Antibody Fv designs against a bacterial BrnT family toxin

The antibody covered a mixed surface of this BrnT family toxin: a stretch of helix and loop, the neighbouring strands, and the greasy tail at the end of the chain. Everything described here, structures and outcomes alike, was predicted by a model and has not been tested by experiment.

Target sequence: MKLVWDTQKRNKNLQKHGLAFEDADQVFMRPTLEFLDDRFEYGEDRWIAIGMLGVQCVALVYTEQGEALRVISMRKATKEEQNAYEKAVLF

Starting design: VH: QVKLVESGGGVVQPGRSLRLSCEASGFTFSYSDTHWVRQAPGKGLEWVAVITNNAGRKYYADSVKGRFTISRDNSKNTVFMQMDSLRAEDTAVYYCHRNDYESLIPFDYWGQGTLVTVSS VL: DIQMTQSPSTLSASVGDRVTITCRASQSIGNFLAWYQQKAGKAPKLLIYKASSLQSGVPSRFSGSGSETDFTLTISSLQPDDVATYYCQQLDMYPFTFGQGTKVEIK

Predicted complex (target, then binder):
Amino acid sequence: MKLVWDTQKRNKNLQKHGLAFEDADQVFMRPTLEFLDDRFEYGEDRWIAIGMLGVQCVALVYTEQGEALRVISMRKATKEEQNAYEKAVLF
Amino acid sequence: QVKLVESGGGVVQPGRSLRLSCEASGFTFSYSDTHWVRQAPGKGLEWVAVITNNAGRKYYADSVKGRFTISRDNSKNTVFMQMDSLRAEDTAVYYCHRNDYESLIPFDYWGQGTLVTVSS
Amino acid sequence: DIQMTQSPSTLSASVGDRVTITCRASQSIGNFLAWYQQKAGKAPKLLIYKASSLQSGVPSRFSGSGSETDFTLTISSLQPDDVATYYCQQLDMYPFTFGQGTKVEIK
């Protein structure tokens, strides 16, 4: 899987959330619960993926860019997001 | 109630192609993934591919990667698998499989399978 | 890929016997393991999910246990209706690999 990102956003996200965009490929190797992010009119389809990074449930925002995924943000999932993930994708 | 029906199986020579269909009917629970699982005659189950419900992300077993392509047409509630460069070892019954969740109790749906025979 | 090693490959037992089938993962999968039953000529049927949770409609003589790498399916008292092949599947990481199966027969 090919990932791309804006370097400033990657650095801000790491500083704010302690999560590196380089680790997003690990999230995608496991099941994700995905929603179209319709909070704004972005001019592109943005997805929210709820998934696992190790034992941590995370929320990852991304968009498709050609054959690559462009990572926009990654944070710890809320309790509600983790509960939704467990209902939807975990046995 | 959800019903899954596979179709598109048949007998083909090595190197040829087939397209499988998995048609779902009835009420479907939201946000389920559709998997293909195959079983060679007298052998065990092998997971083949998945297409995820919303984003349509696709994953493949190494044994089929680059040769098989999963896709869907949501307007027809149908998942497809294009199988190119078929080999004798692809001979199997192909099942489509969906898990839908409601209140943490999974609903387990399998089709009846469609037979693909690749013979030289 | 996570390899699932199932044992035994075949098992022959009498009606009423306690039957155990084991499944071992090549790396930790937490509790993301399912057990399936498949009768001849039929599609598989889910028995156990999350390693130990019994699917609705499955008789209580079936149980699952284990976590991480070592898992067991137990039939407390084998019945004629339990003649089938049983598979484990890990659901932690793509590809969602199956064990090779255990065929259970009545003596």

Numbering runs sequentially along each chain rather than following an antibody scheme. Binder residues are marked VH or VL, and all other residues are the target's. Each design was made from the best design so far, initially the starting one, and compared with it.

The first design combined VH Asn54→Tyr and VH Tyr101→Phe, with no real change in predicted binding. In CDR-H2, the tyrosine gave up a hydrogen bond to the backbone of the target's Glu34 but lay against Glu34 and Trp47. In CDR-H3, the phenylalanine kept Ala88 and exchanged Lys87 and Phe91 for Val89. Neither edit was kept.

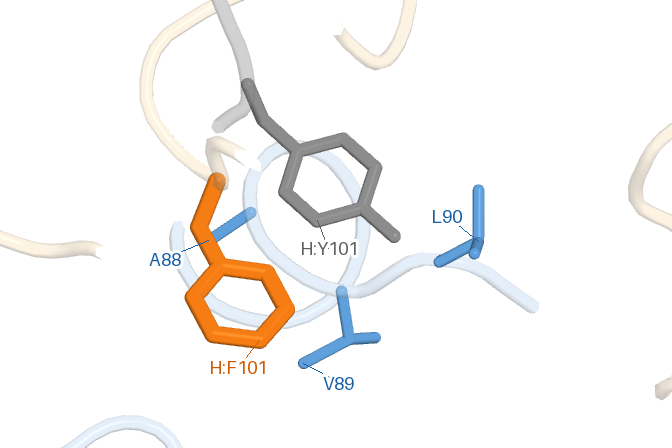
VH Tyr101→Phe near the target's Ala88, Val89 and Leu90, with the old binder laid onto the new pose, the old side chain gray, the new one orange and target residues blue. These views use one predicted model apiece and draw its polar contacts as dashes; the text goes by what most predictions agree on, which may be fewer bonds.

VL Lys50→Asp was expected to hurt badly. The CDR-L2 lysine had rested against Leu90 and Phe91 in the target's tail, and with aspartate the model could not place the antibody reliably. A short, acidic side chain probably suited neither those hydrophobic residues nor the nearby Glu86. The lysine stayed.

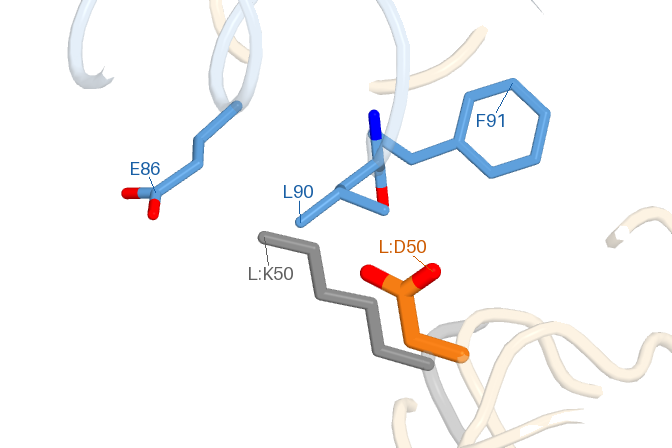
VL Lys50→Asp with the target's Glu86, Leu90 and Phe91.

Pairing VH Gly56→Leu with VL Phe32→Tyr gave a predicted gain. The CDR-H2 glycine had made no lasting contact, whereas leucine reached the target's Tyr62 and Glu64. The CDR-L1 ring left Leu90 and only grazed Arg30 and Tyr85. Nearby, VH Asn54 traded its bond to the Glu34 backbone for bonds to the Glu34 and Tyr62 side chains, VH Arg57 bonded to the Phe28 backbone, and VH Ala55 lost Trp47. Filling empty space may have helped, though neither edit was tested alone. This became the best design so far.

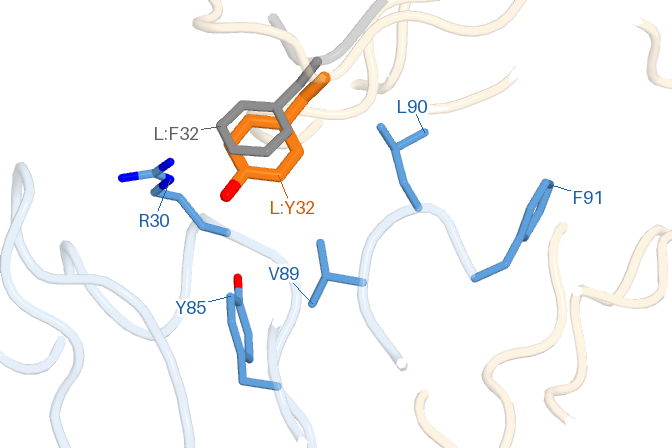
VL Phe32→Tyr with the target's Arg30, Tyr85 and Leu90.

A design with VH Arg57→Tyr, VH Tyr101→Phe and VH Leu104→Trp was expected to be a much weaker binder. The CDR-H2 arginine had formed a salt bridge with the target's Glu34 and a hydrogen bond with Thr32, and had touched Leu69; tyrosine retained only the contacts at Met1 and Phe28. In CDR-H3, VH Phe101 lacked the old hydrogen bonds to the Ala88 and Val89 backbone, and VH Trp104 hardly reached Lys87. VH Tyr59 also lost its hold on Met1 and Phe28. The missing charge was a plausible cause among several, and all three edits were dropped.

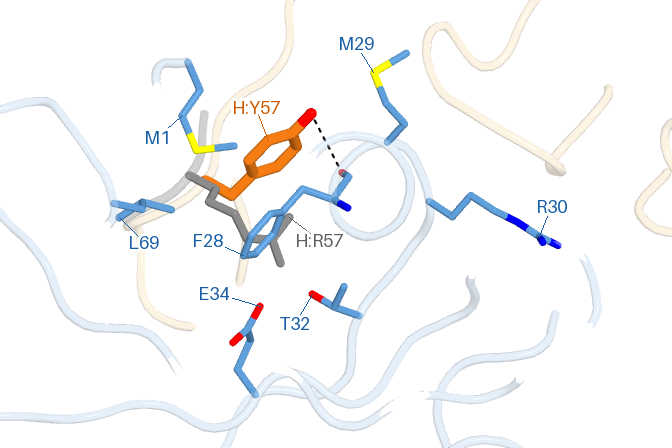
VH Arg57→Tyr with the target's Met1, Phe28, Thr32 and Glu34.

VH Leu56→Tyr, VH Arg57→Lys and VL Tyr49→Arg together brought a large predicted loss and were discarded. No trustworthy pose emerged. Lysine kept the charge but lacked arginine's broad, multiply bonding tip, while the VL framework edit put a charge where a ring had met the target's Phe91. Either could have mattered, as could the extra bulk beside Tyr62 and Glu64.

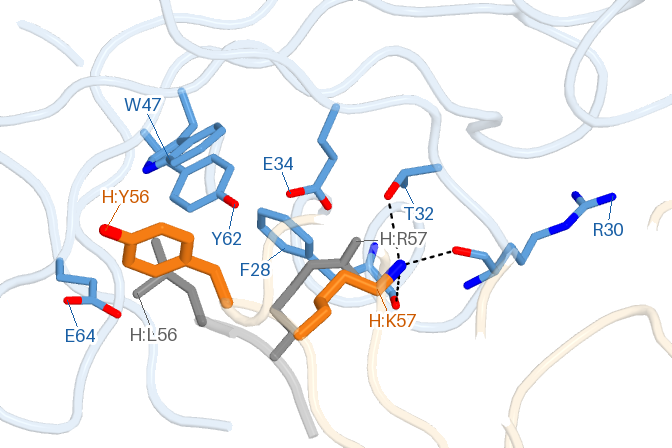
VH Arg57→Lys and VH Leu56→Tyr with the target's Thr32, Glu34, Tyr62 and Glu64.

On its own, VH Tyr59→Lys was expected to hurt. This CDR-H2 tyrosine had lain against the target's Met1 and Met29 and hydrogen-bonded to the Phe28 backbone. Lysine only brushed Phe28 and Met29, although VL Tyr94 picked up Arg30. A rigid ring with a hydroxyl apparently fitted this methionine-lined patch better than a flexible, charged chain, and the tyrosine remained.

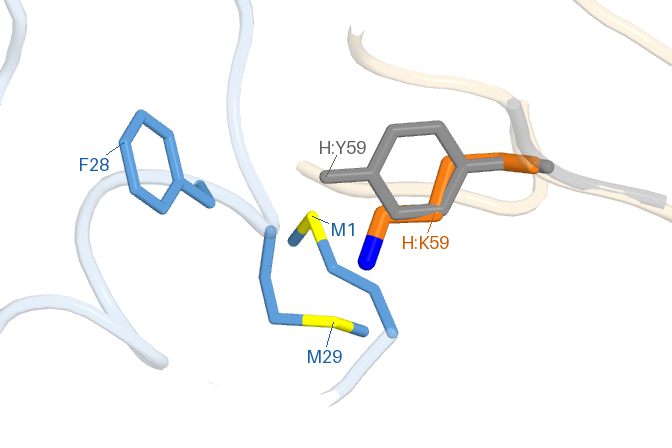
VH Tyr59→Lys with the target's Met1, Phe28 and Met29.

With VL Lys50→Val and VL Tyr94→Met, the antibody was expected to be a weaker binder. Valine touched the target's Phe91 but lost the lysine's contact with Leu90 and its hydrogen bond to the Glu86 backbone. The CDR-L3 methionine preserved both the packing and the backbone-to-backbone bond with Met29, while VL Met93 slipped off Arg30. As with aspartate earlier, losing the long, bond-donating lysine seemed the likelier cost, though it was not isolated here. Both edits were set aside.

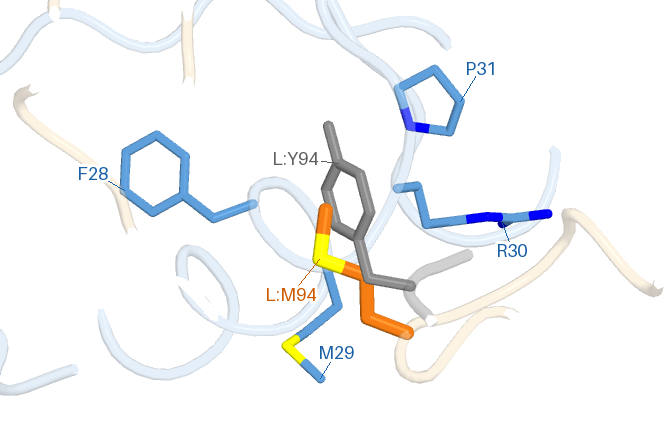
VL Tyr94→Met with the target's Met29, Arg30 and Pro31.

VL Ala34→Leu produced a predicted loss and was not adopted. Neither side chain at this CDR-L1 position touched the target consistently, and VH Tyr101 actually gained a contact with the target's Leu33, so the contacts did not explain the result. Crowding within the antibody was one possibility.

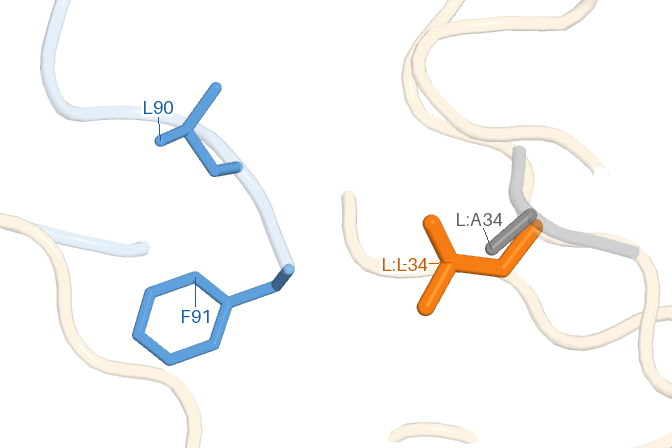
VL Ala34→Leu with the target's Leu90 and Phe91.

Combining VH Asn99→Ile, VH Tyr101→Ser and VL Phe96→Trp left predicted binding about level. The CDR-H3 isoleucine still met the target's Phe91, and the CDR-L3 tryptophan reached Phe91 as well as Pro31. Serine gave up the tyrosine's packing and hydrogen bonds along Lys87 to Val89, staying just within reach of Ala88. Gains and losses may have cancelled, and the best design so far stood.

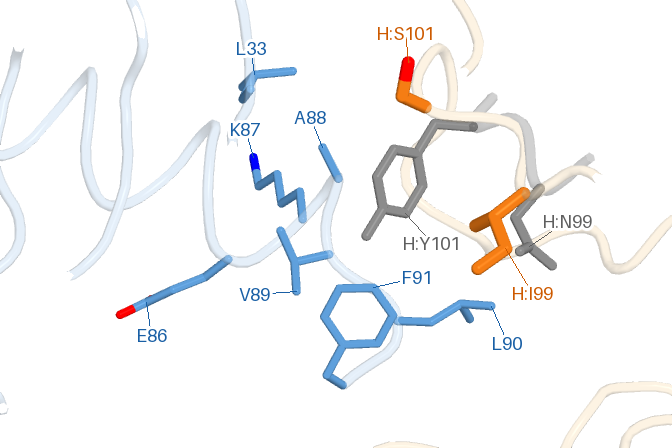
VH Tyr101→Ser and VH Asn99→Ile with the target's Lys87, Ala88, Val89 and Phe91.

The single edit VH Asn53→Phe was expected to help. Asparagine at this CDR-H2 position had no stable partner, but the ring settled against the target's Glu34 and Trp47. Covering an exposed aromatic residue on the strands probably outweighed losing the bond from VH Asn54 to Glu34 and the contact of VH Tyr101 with Ala88. The edit was carried forward.

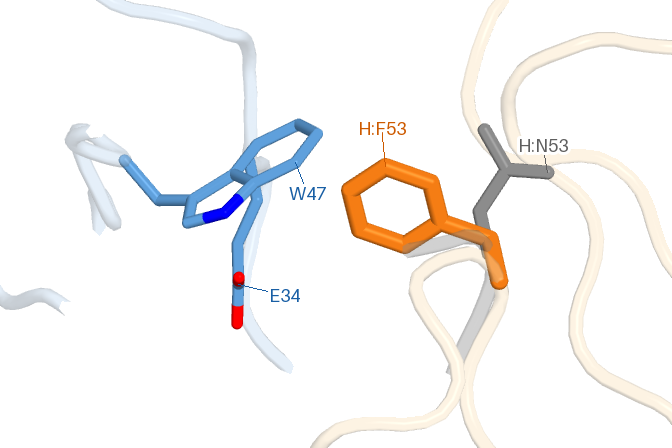
VH Asn53→Phe with the target's Glu34 and Trp47.

VH Asn54→Leu, VH Asn99→Asp and VH Leu104→Pro were together expected to weaken binding severely. The complex no longer had a dependable pose. Leucine could not repeat the hydrogen bond to the target's Tyr62, aspartate set a negative charge where asparagine had bonded to the Phe91 backbone, and proline may have reshaped CDR-H3. Their effects could not be separated, and none was retained.

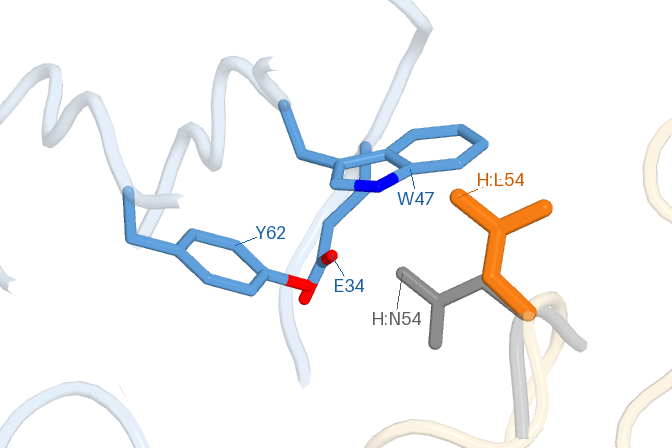
VH Asn54→Leu with the target's Glu34, Trp47 and Tyr62, the variant laid onto the earlier design's pose.

For VH Arg57→Phe with VH Pro106→Val, the predicted loss was large, and the pair was rejected. The binding pose became uncertain. Phenylalanine could supply none of the arginine's side-chain bonds to the target's Thr32 and Glu34, and the CDR-H3 proline had been touching Val89 and Phe91. Tyrosine, lysine and phenylalanine in place of VH Arg57 had all accompanied heavy predicted losses, which suggested a need for arginine, although other edits were always present.

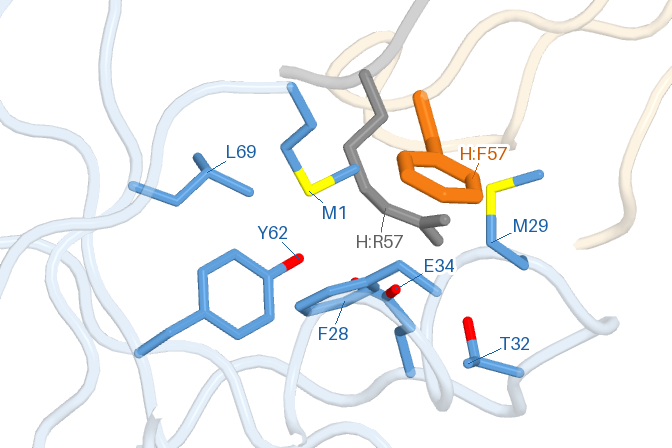
VH Arg57→Phe with the target's Phe28, Thr32, Glu34 and Leu69.

VH Tyr31→Arg plus VH Phe107→Trp was expected to make little difference. The CDR-H1 arginine kept the target's Phe35 and replaced packing on Glu34 with a hydrogen bond to its backbone, while VH Asn54 regained its own bond to Glu34. In CDR-H3, tryptophan lost a marginal contact with Phe91. These looked like even trades, and the edits were not carried on.

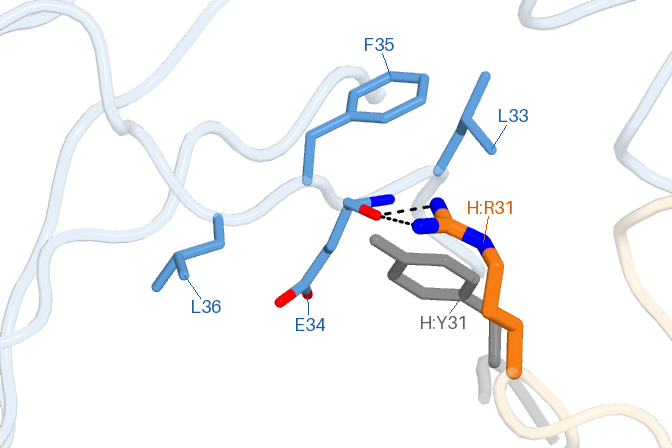
VH Tyr31→Arg with the target's Glu34 and Phe35.

The design carrying VH Asn99→Ile, VH Tyr101→Ser and VL Met93→Ser was expected to be a stronger binder. Isoleucine stayed against the target's Phe91 without the asparagine's backbone bond. VH Ser101 left Leu90 and barely reached Val89, and VL Ser93 in CDR-L3 drew back from Met29 and Arg30. VL Tyr94 gained Arg30, but VH Arg57, VH Tyr59 and VH Pro106 each lost a contact, so the contacts offered no clear explanation. The same VH pair had appeared in a neutral design with a different VL edit and background, which did not settle the credit. All three entered the best design so far.

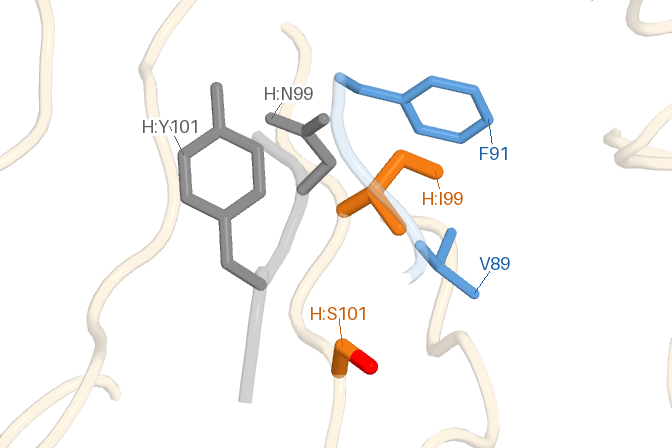
VH Tyr101→Ser and VH Asn99→Ile with the target's Val89 and Phe91, the old binder laid onto the new pose.

Made alone, VH Pro106→Val was expected to hurt. Proline had rested on the target's Val89, whereas valine only skimmed Leu90, and VH Tyr59 lost Met1. In this setting, removing proline's constraint may have let CDR-H3 shift away from the tail. The design was not kept.

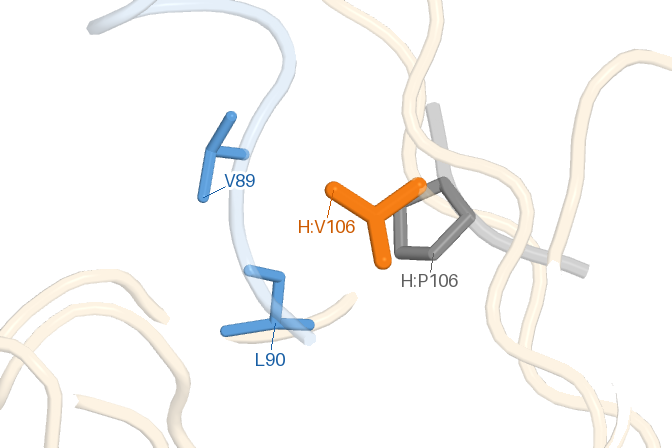
VH Pro106→Val with the target's Val89 and Leu90.

VH Asp33→Asn together with VH Pro106→Val yielded a predicted gain. The CDR-H1 aspartate had scarcely touched the target's Phe91, but asparagine hydrogen-bonded to its backbone. Valine now held Val89, VL Ala34 and VL Tyr49 closed in on Phe91, and VH Tyr59 recovered Met29, though VH Leu56 lost Tyr62 and VL Tyr94 lost Arg30. Since valine alone had been a predicted loss, the asparagine made the difference. Phe91 ended the modelled chain, so replacing an acid with a neutral donor probably relieved repulsion from the terminal carboxylate. Both edits were adopted.

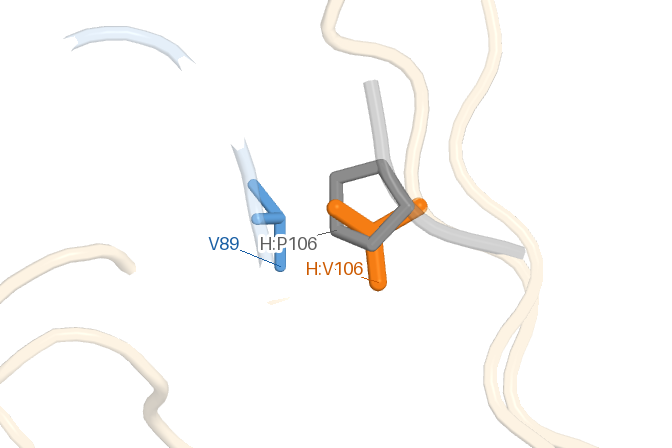
VH Pro106→Val with the target's Val89.

Introducing VH Tyr31→Leu and VH Leu56→Phe gave a design expected to be a weaker binder. Leucine lost the tyrosine's contacts with the target's Glu34 and Phe35 and only grazed Trp47. Phenylalanine added Tyr62 to the existing contacts with Glu64 and Leu69. The shorter reach in CDR-H1 was a plausible cost, but the added bulk in CDR-H2 could not be excluded. Neither edit was taken up.

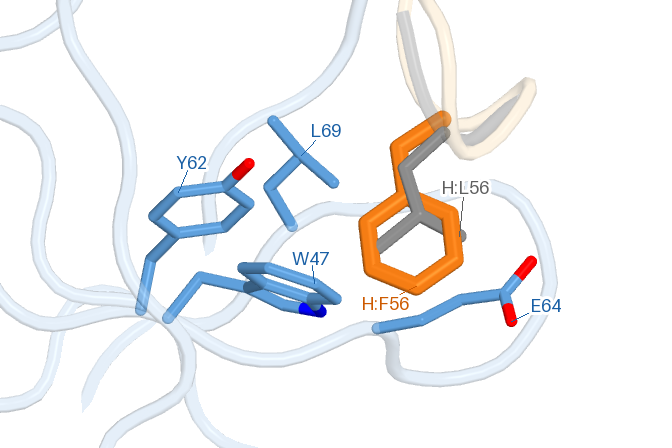
VH Leu56→Phe with the target's Tyr62, Glu64 and Leu69.

The best design overall was the one that added VH Asn33 and VH Val106. It also carried VH Phe53, VH Leu56, VH Ile99, VH Ser101, VL Tyr32 and VL Ser93. It was expected to be a much stronger binder than the starting design, and its interface was modelled with confidence.

Final design: VH: QVKLVESGGGVVQPGRSLRLSCEASGFTFSYSNTHWVRQAPGKGLEWVAVITFNALRKYYADSVKGRFTISRDNSKNTVFMQMDSLRAEDTAVYYCHRIDSESLIVFDYWGQGTLVTVSS VL: DIQMTQSPSTLSASVGDRVTITCRASQSIGNYLAWYQQKAGKAPKLLIYKASSLQSGVPSRFSGSGSETDFTLTISSLQPDDVATYYCQQLDSYPFTFGQGTKVEIK

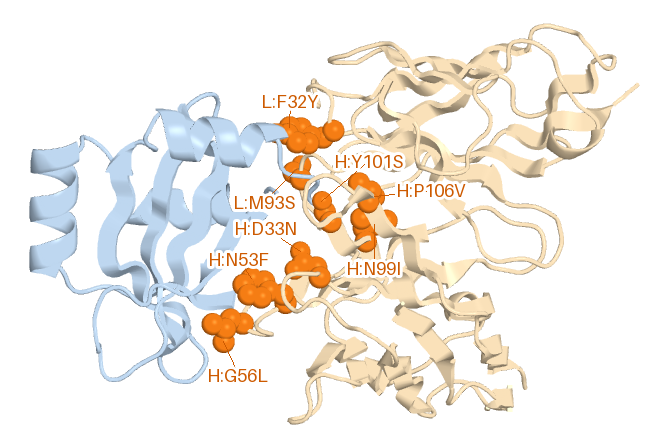
The whole final complex, with the target pale blue, the binder pale orange and the side chains that differ from the start as orange spheres.

At the target's tail, the predictions favored a hydrophobic pocket for Phe91, formed by VH Ile99 and VL Ala34, VL Leu46, VL Tyr49 and VL Leu91, with VH Asn33 and VH His35 bonding to its backbone. VH Val106 covered Val89, and the long, basic VL Lys50 bonded to the backbone from Glu86 to Ala88.

On the strands, they favored an aromatic VH Phe53 against Glu34 and Trp47, an aliphatic VH Leu56 by Glu64 and Leu69, and a polar VH Asn54 toward Tyr62. A long side chain, tyrosine or arginine, suited VH position 31 beside Phe35. VH Arg57 tied together Phe28, Thr32 and Glu34, with the ring and hydroxyl of VH Tyr59 alongside. VL Asp92 paired with Arg30, VL Tyr94 held Met29 partly through its backbone, and VL Phe96 covered Pro31.

The predictions argued against acidic side chains near the tail, shortening VL Lys50, lysine in place of VH Tyr59, leucine in place of VL Ala34, and VH Val106 without VH Asn33. Less directly, they also discouraged replacing VH Arg57.